# A minibinder for a bacterial deazaflavin-dependent oxidoreductase

The starting design is a 68-residue, three-helix minibinder set against a bacterial deazaflavin-dependent oxidoreductase of the nitroreductase family. Every structure and binding outcome here comes from a prediction model, and none is measured.

Target: MANPFAGSRFYARMGNVFMQPMWSVLHPPVGFAILTTRGRKSGQPRRQNVRAIREDERVVVVAMMGERAQWLKNARAHPEVTLKLHDGTYRGVAHEVTEPDERAWAETLYVETVVRNDYFDYASYEWAFPGRRAIIQAHRRWFDEGSPVVVEIGSMPEE

Starting design: DEDDEKKKRAILIFLAGYFVANYADDEFFDLDDDAQAEIFEELVDYFADFFEDEGGEVLEFLLEIFFD

Co-folded model of the target and the binder:
Amino acid sequence: MANPFAGSRFYARMGNVFMQPMWSVLHPPVGFAILTTRGRKSGQPRRQNVRAIREDERVVVVAMMGERAQWLKNARAHPEVTLKLHDGTYRGVAHEVTEPDERAWAETLYVETVVRNDYFDYASYEWAFPGRRAIIQAHRRWFDEGSPVVVEIGSMPEE
Amino acid sequence: DEDDEKKKRAILIFLAGYFVANYADDEFFDLDDDAQAEIFEELVDYFADFFEDEGGEVLEFLLEIFFD
């Protein structure tokens, strides 16, 4: 089937823009990841696209469905997980955030960090004009309503 | 129809968000919210005008994909 965007530079650019979200799933942009947990009954890998904000060797992820999130239940049973980040794949150990000091740190990091792809993520989720404040307000809702998890990773990816 | 116009605008906002995330200069991300919103509005208007002039059928096609 011919590309309906053919015939002009703008249409070629729009086709490129339209197709690139598909590639983002395969190669996560900065601030996003593919999380792999081990299924607690099957033992099979379970993959989930997540917003994943890293500081040093700790990555903050939020289970947006909270206690209903299957990947959270998997990570409780088998805390060894894998995170595919923009720069490689890391093995990690997940733990839920229970200590007040860790929660405050995780909240600040997750909520107040704004990366380029958040402008697309927000627009795609909210269908509204993103701005820095709107993005931060959305992240706060997601953090407050979800279940925050910290994944401790090694300093070097596994390739 | 009102619902169609809202859906078309949502698609244009989606495209503007994608364009900003992938193609905006680093300067954009240091602007305050009002300036960012103004640029988003300009992008949405630009895309709306472009689709109307160059291929209004493309937006109708996208409407069917995203909302049907």

Binder helices 1 and 3 lay hydrophobic side chains along target Y119, F120 and the W127–P130 loop. Polar contacts border this patch: binder D26 pairs with target R116, and binder D33 with target R133. The binder also reaches target R13, M14 and Q20.

Each mutant is built on, and compared with, the best design so far, called the template. All swaps are in the binder.

## F50W

F50, in helix 3, has no lasting contact with the target. Scoring of F50W places its predicted binding above that of the starting design. W50 reaches target F18, suggesting that the larger indole spans a gap the phenyl ring cannot. This mutant becomes the template.

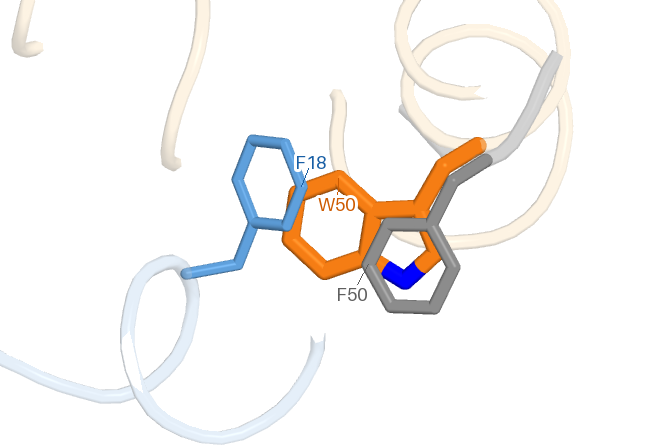
F50W near target F18, with the old binder overlaid on the new pose, the old side chain gray, the new one orange and target residues blue. In every panel, a dashed line is a polar contact in that particular model; the text follows the consensus of the predictions, so the two can differ.

## D33E and V58L

In helix 3, D33 touches target G131, hydrogen-bonds to the backbone of R132 and R133, and forms a salt bridge with R133. V58 grazes target F18. Compared with the template, the pair produces looser predicted binding.

L58 settles against target F18, while E33 keeps the backbone bonds but loses the salt bridge, a possible cost. Neither swap is kept.

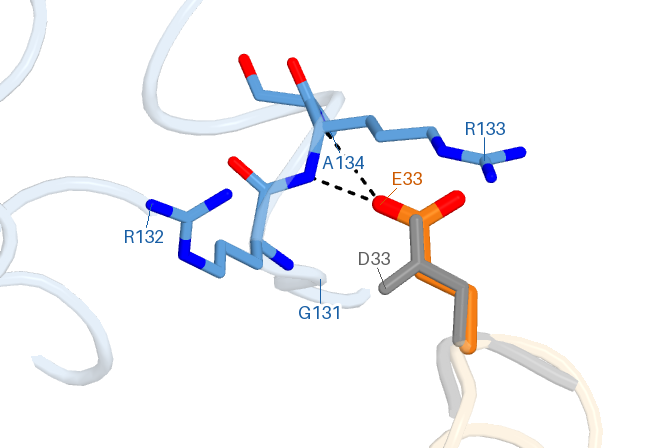
D33E beside target G131, R132, R133 and A134.

## A37M and L62K

Both sit in helix 3, A37 brushing target F129 and L62 brushing target M22. Basically, these swaps push predicted binding sharply downward. The model cannot place the mutant reliably, so contacts offer no explanation. A charge replacing leucine may disturb hydrophobic packing, but either swap could be responsible, and both are dropped.

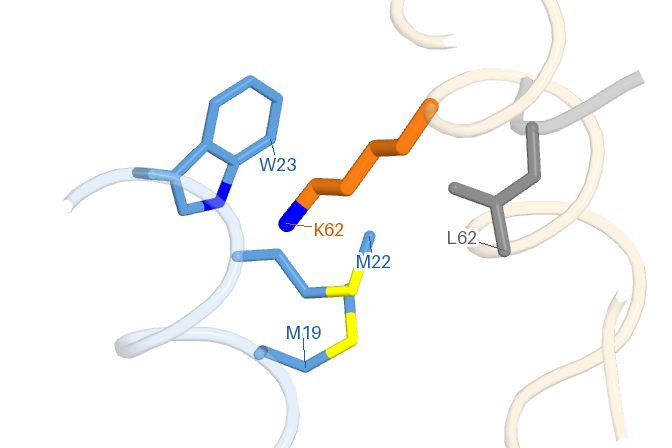
L62K with target M19, M22 and W23.

## A24W, F40I and F67V

Loop residue A24 touches target F5 and hydrogen-bonds through its backbone to target R116. In helix 3, F40 lies against target Y119, F129 and P130, and F67 against target W127. The mutant scores far below the template in predicted binding.

No trustworthy arrangement emerges. Removing two interface rings while crowding a loop could plausibly undo the fit. The template stands.

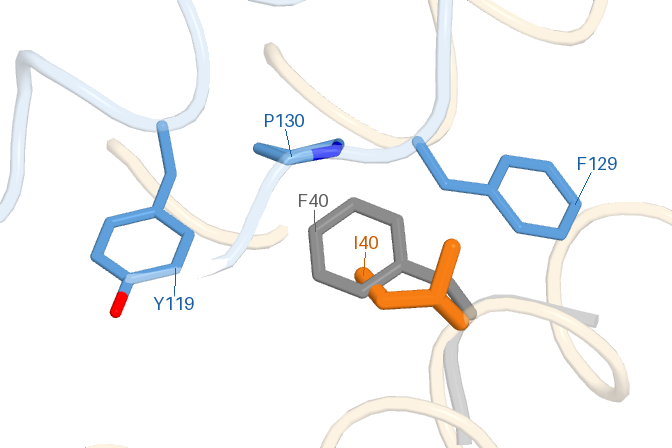
F40I overlaid on the earlier design's pose, with target Y119, F129 and P130.

## Y18I and E42V

Y18, in helix 1, rests on target F120, and E42, in helix 3, skims target M1 and N3. Together the swaps loosen predicted binding.

I18 touches target V17, Q20, P21 and F120, and V42 finds target F5, but binder D33 loses its salt bridge. Broader contact does not ensure a better prediction, and the mutant is set aside.

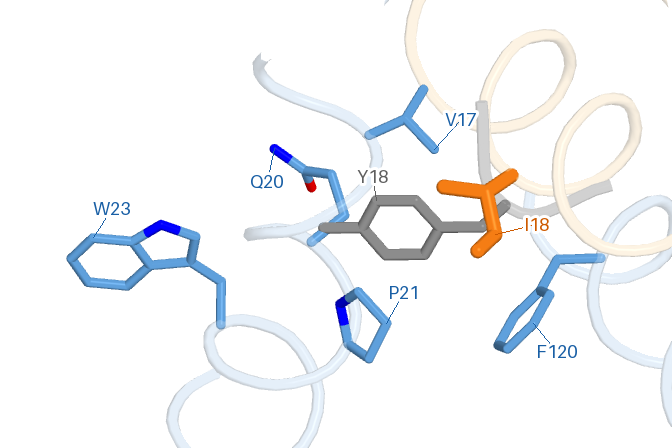
Y18I among target V17, Q20, P21, W23 and F120.

## D33E

Here the only change is to D33, which holds the backbone of target R132 and R133 and pairs with the R133 side chain. The swap pushes predicted binding downward.

The binder repositions, and E33 retains the backbone bonds without the salt bridge. On this template, the extra methylene seems to misplace the charge. D33 stays.

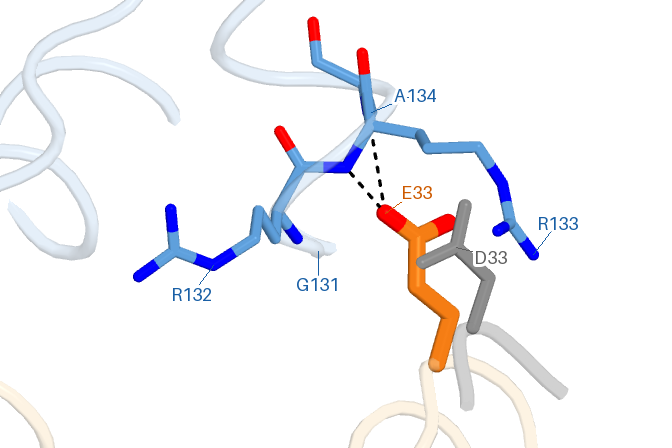
D33E with target residues G131 to A134.

## Y18F

This swap removes the hydroxyl from Y18, whose ring meets target F120. Scoring places predicted binding about level with the template. F18 keeps that contact despite some movement of the binder, so the hydroxyl appears dispensable. The template is unchanged.

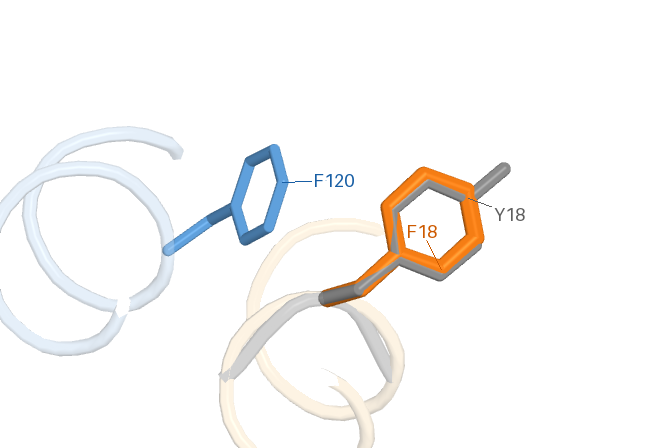
Y18F near target F120, with the old binder overlaid on the new pose.

## F14M and A37E

F14, in helix 1, contacts target M22, F120 and S124, while A37 only just reaches target F129. Compared with the template, the pair produces tighter predicted binding.

Binder M14 keeps only target S124, and E37 now leans on target F129. Glutamate's methylenes may cover the ring better than alanine does, though the gain cannot be assigned to either swap. Both enter the template.

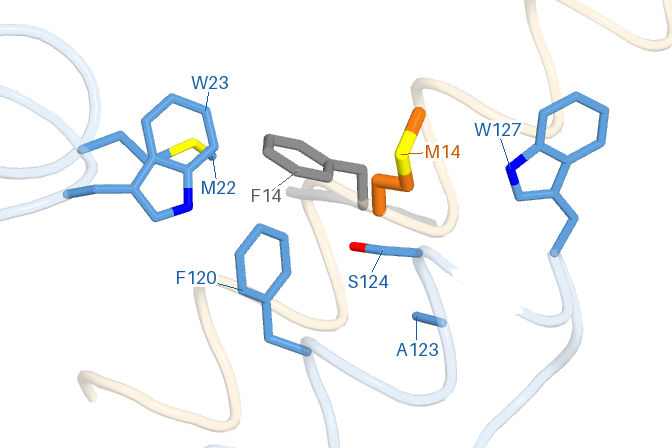
F14M among target M22, W23, F120, A123, S124 and W127.

## Y18F and E54D

Y18 now touches target V17 and F120, and E54, in helix 3, makes no regular target contact. These swaps push predicted binding upward.

The binder resettles, with its F18 on target F120 and D54 still uninvolved. Binder M14 trades target S124 for F10 and F120, binder I65 gains target F18, and the D33 salt bridge disappears. Y18F alone was about neutral on the previous template, so the gain may come from E54D or from the combination. Both are carried forward.

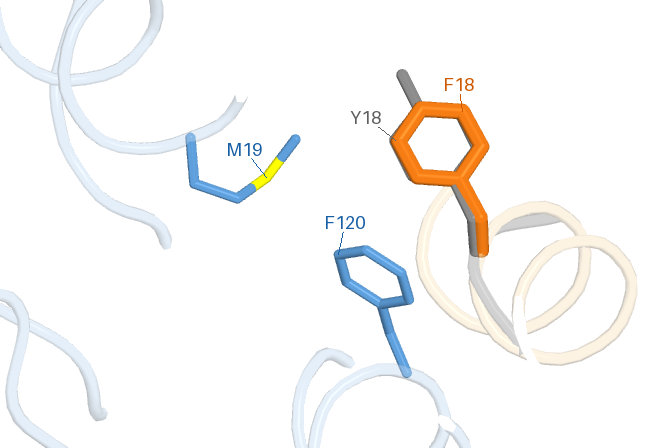
Y18F near target M19 and F120, with the old binder overlaid on the new pose.

## F29Y and F67I

F29, in helix 2, lies against target R116 and Y119, and F67 against target F10 and W127. Scoring puts predicted binding far below the template.

In an altered pose, Y29 keeps its neighbours and adds a backbone hydrogen bond to target R132, but I67 falls out of contact. Binder M14 and I65 also lose their recent gains. Losing the ring at 67 is a plausible cause, although it is not tested alone. Both swaps are discarded.

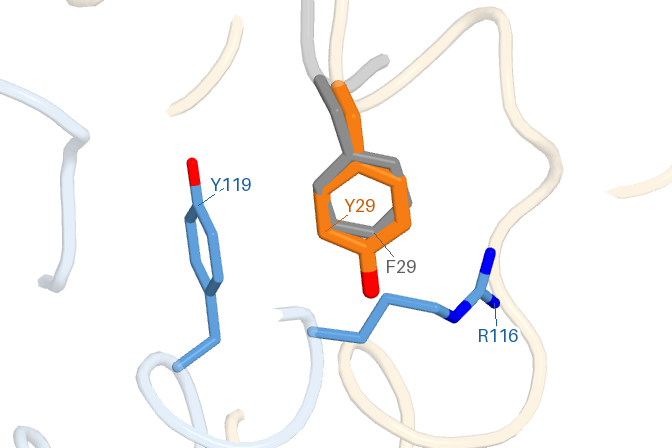
F29Y near target R116 and Y119, with the old binder overlaid on the new pose.

## V20I and E37L

V20, in helix 1, touches target Y119, and E37 touches target F129. The pair produces roughly equivalent predicted binding. I20 and L37 keep the same partners, which suggests that position 37 supplies surface more than charge. The template stays.

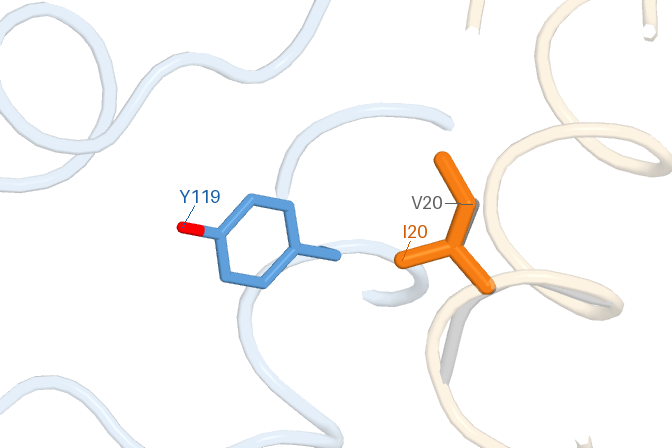
V20I beside target Y119.

## A10K, F19Y and D33E

In helix 1, A10 touches target W127 and F19 has no persistent partner. D33 touches target G131 and bonds to the backbone of R132 and R133. Basically, the trio pushes predicted binding upward.

The binder shifts. Y19 hydrogen-bonds to the backbone of target F10 and nestles against target F10, R13 and M14. K10 stays on target W127, joined by binder M14 and F66, and E33 preserves the backbone bonds.

The new tyrosine anchor is an attractive explanation, though unproven. D33E may cost less here because this template already lacks the salt bridge. All three swaps join the template.

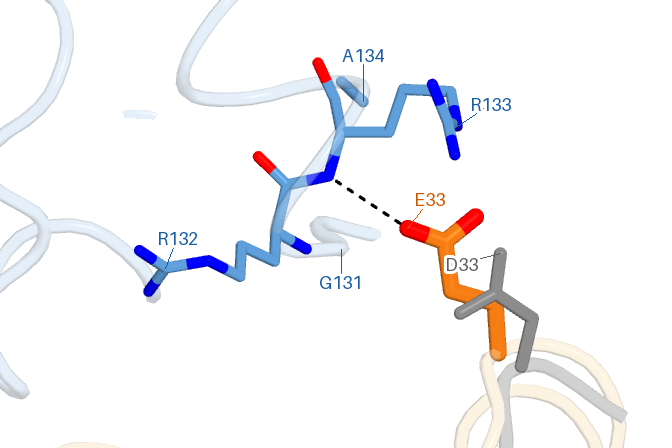
D33E near target G131 to A134, with the old binder overlaid on the new pose.

## K10A and W50F

K10 rests on target W127 and W50 on target F18, and both revert to their starting identities. The mutant scores far below the template in predicted binding.

A10 still touches target W127, and F50 meets target M14 and F18. However, binder I13 loses target F129, and binder M14 loses target F120 and W127. The larger side chains may help seat the binder, consistent with F50W alone. K10 and W50 remain.

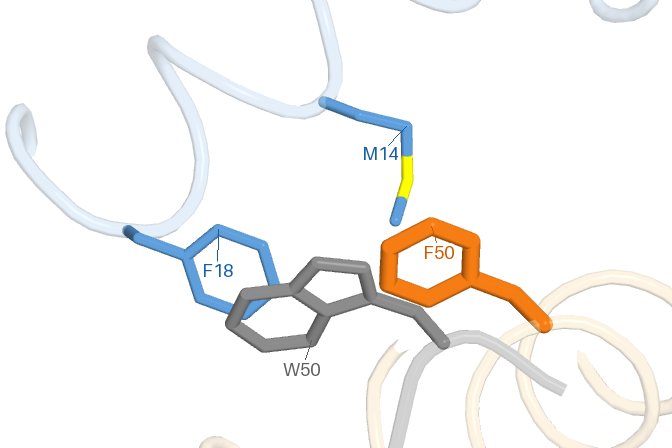
W50F with target M14 and F18.

## G55A and F61A

Neither of these helix 3 residues consistently touches the target. Compared with the template, the pair produces looser predicted binding. Both alanines stay clear of the target, while binder F66 loses target W127. The effect is probably indirect, perhaps through the binder's own packing. Neither is adopted.

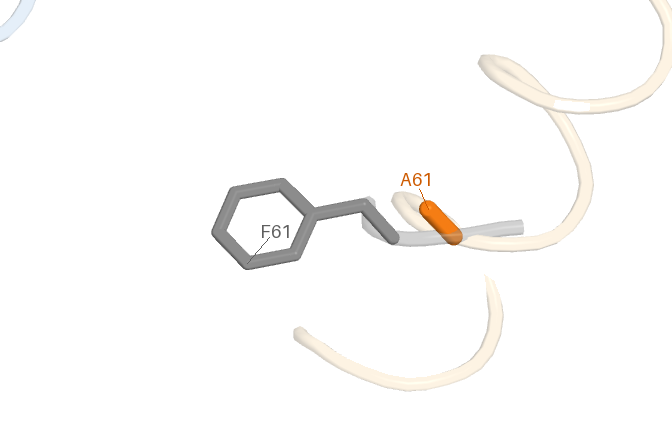
F61A, with no target residue close enough to draw.

## V58I, L62M and F66R

In helix 3, V58 and L62 have no stable target contacts, whereas F66 lies on target W127. These swaps push predicted binding steeply downward.

The binder moves, I58 reaches target F18, and M62 stays out of contact. R66 meets target S124 and Y125 instead of W127. Giving up that aromatic pairing may be the main cost. The template holds.

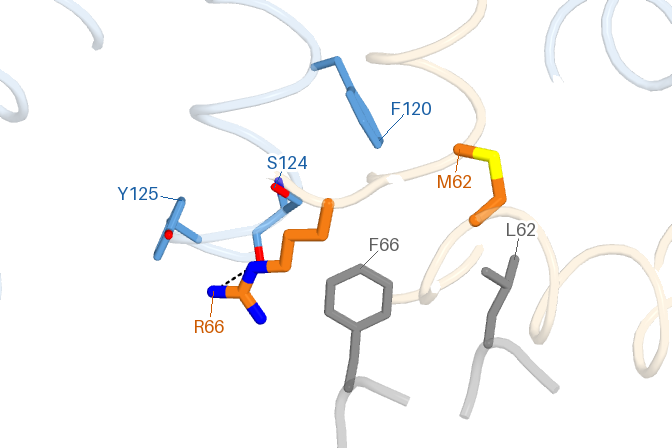
F66R and L62M near target F120, S124 and Y125, with the old binder overlaid on the new pose.

## L59F

L59, in helix 3, does not engage the target. Scoring of L59F places predicted binding below the template. F59 finds no partner either, and binder L43 and W50 actually gain contacts, so the interface does not explain the decline. L59 is retained.

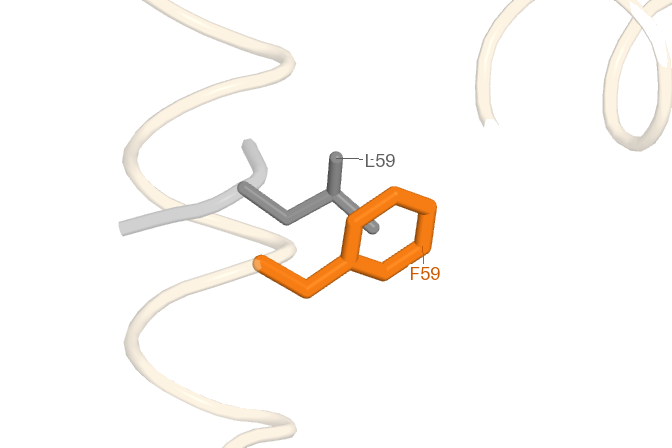
L59F, with no target residue near enough to show.

## K8R and G56P

K8, in helix 1, and G56, in helix 3, both lack regular target contacts. The pair produces much looser predicted binding. Neither replacement engages the target. Proline has no amide hydrogen and restricts the backbone, so distortion of helix 3 is a reasonable guess. Both swaps are dropped.

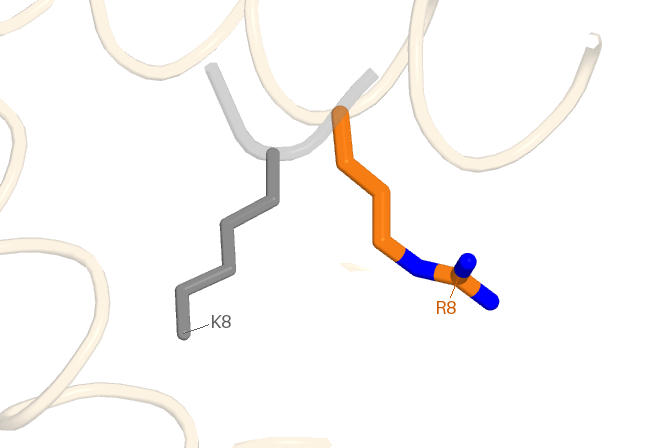
K8R, with no target residue within drawing range.

## M14Q and I39L

Binder M14 contacts target F120, S124 and W127, and I39, in helix 3, contacts target F10. The swaps push predicted binding far downward.

Q14 loses target F120, L39 loses target F10, and binder F66 leaves target W127. A polar amide may suit this aromatic patch poorly, and leucine's different branching may also contribute. The template is kept.

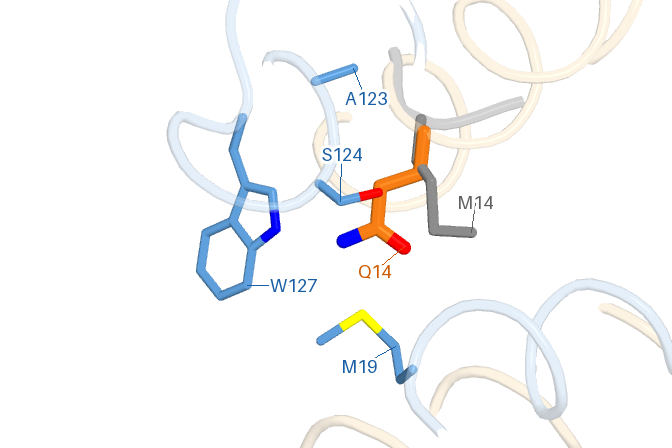
M14Q near target M19, A123, S124 and W127, with the old binder overlaid on the new pose.

## K10R and F40S

K10 touches target W127, and F40 spans target Y119, F129 and P130. Scoring places predicted binding far below the template.

R10 keeps target W127, but S40 touches only target F129, and binder F66 again loses target W127. Serine probably leaves a hydrophobic site underfilled, although K10R may share the cost. Neither swap is kept.

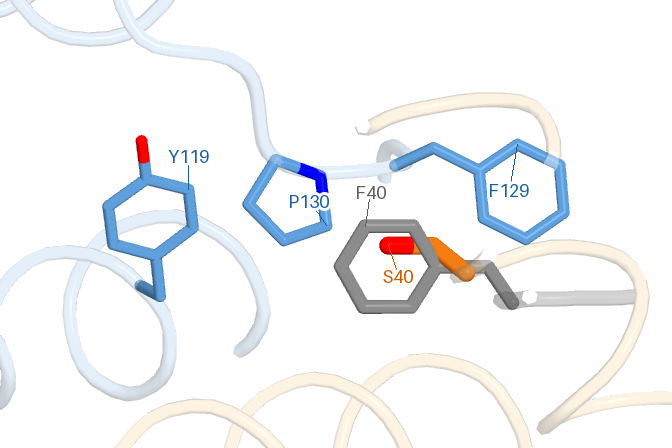
F40S with target Y119, F129 and P130.

## The final design

The best design carries A10K, F14M, Y18F, F19Y, D33E, A37E, F50W and E54D. Its modelled interface is confident, and its predicted binding is far better than that of the start.

Final design: DEDDEKKKRKILIMLAGFYVANYADDEFFDLDEDAQEEIFEELVDYFADWFEDDGGEVLEFLLEIFFD

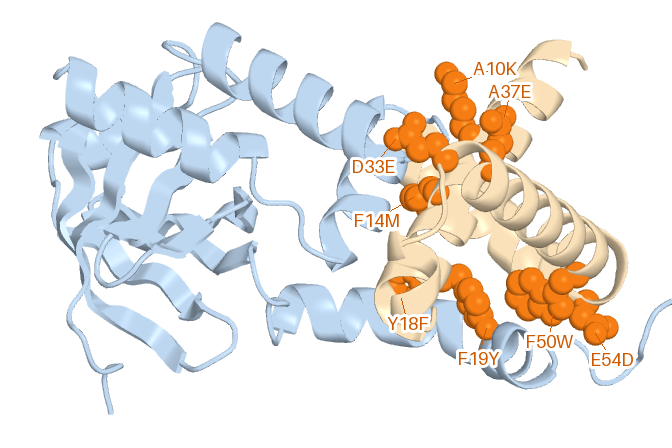
The whole final complex, with the target pale blue, the binder pale orange and side chains that differ from the start as orange spheres.

## What the target wants

The predictions favor broad hydrophobic coverage of target Y119, F120, W127 and F129. Binder F40 spans target Y119, F129 and P130, while binder F66 and F67 meet target W127. Every mutant replacing one of these rings fares far worse, though always alongside other swaps. Binder K10, I13 and M14 complete the cover on target W127. Position 18 accepts phenylalanine or tyrosine against target F120, and position 37 accepts glutamate or leucine against target F129.

Along the target's N-terminal stretch, the predictions favor tryptophan at binder position 50, the only swap that improves the design by itself. The best model also has binder Y19 bonding to the target F10 backbone, and binder I39, L43 and F47 supplying nonpolar surface.

At the rim, that model pairs binder D25 and D26 with target R9 and R116, and uses an acid at binder position 33 to hold the target R132–R133 backbone. Aspartate is preferred there when it can also pair with target R133.

The predictions argue against small or polar replacements in the aromatic patch, proline within helix 3, and treating binder positions such as 59 and 61 as free to change simply because they do not touch the target.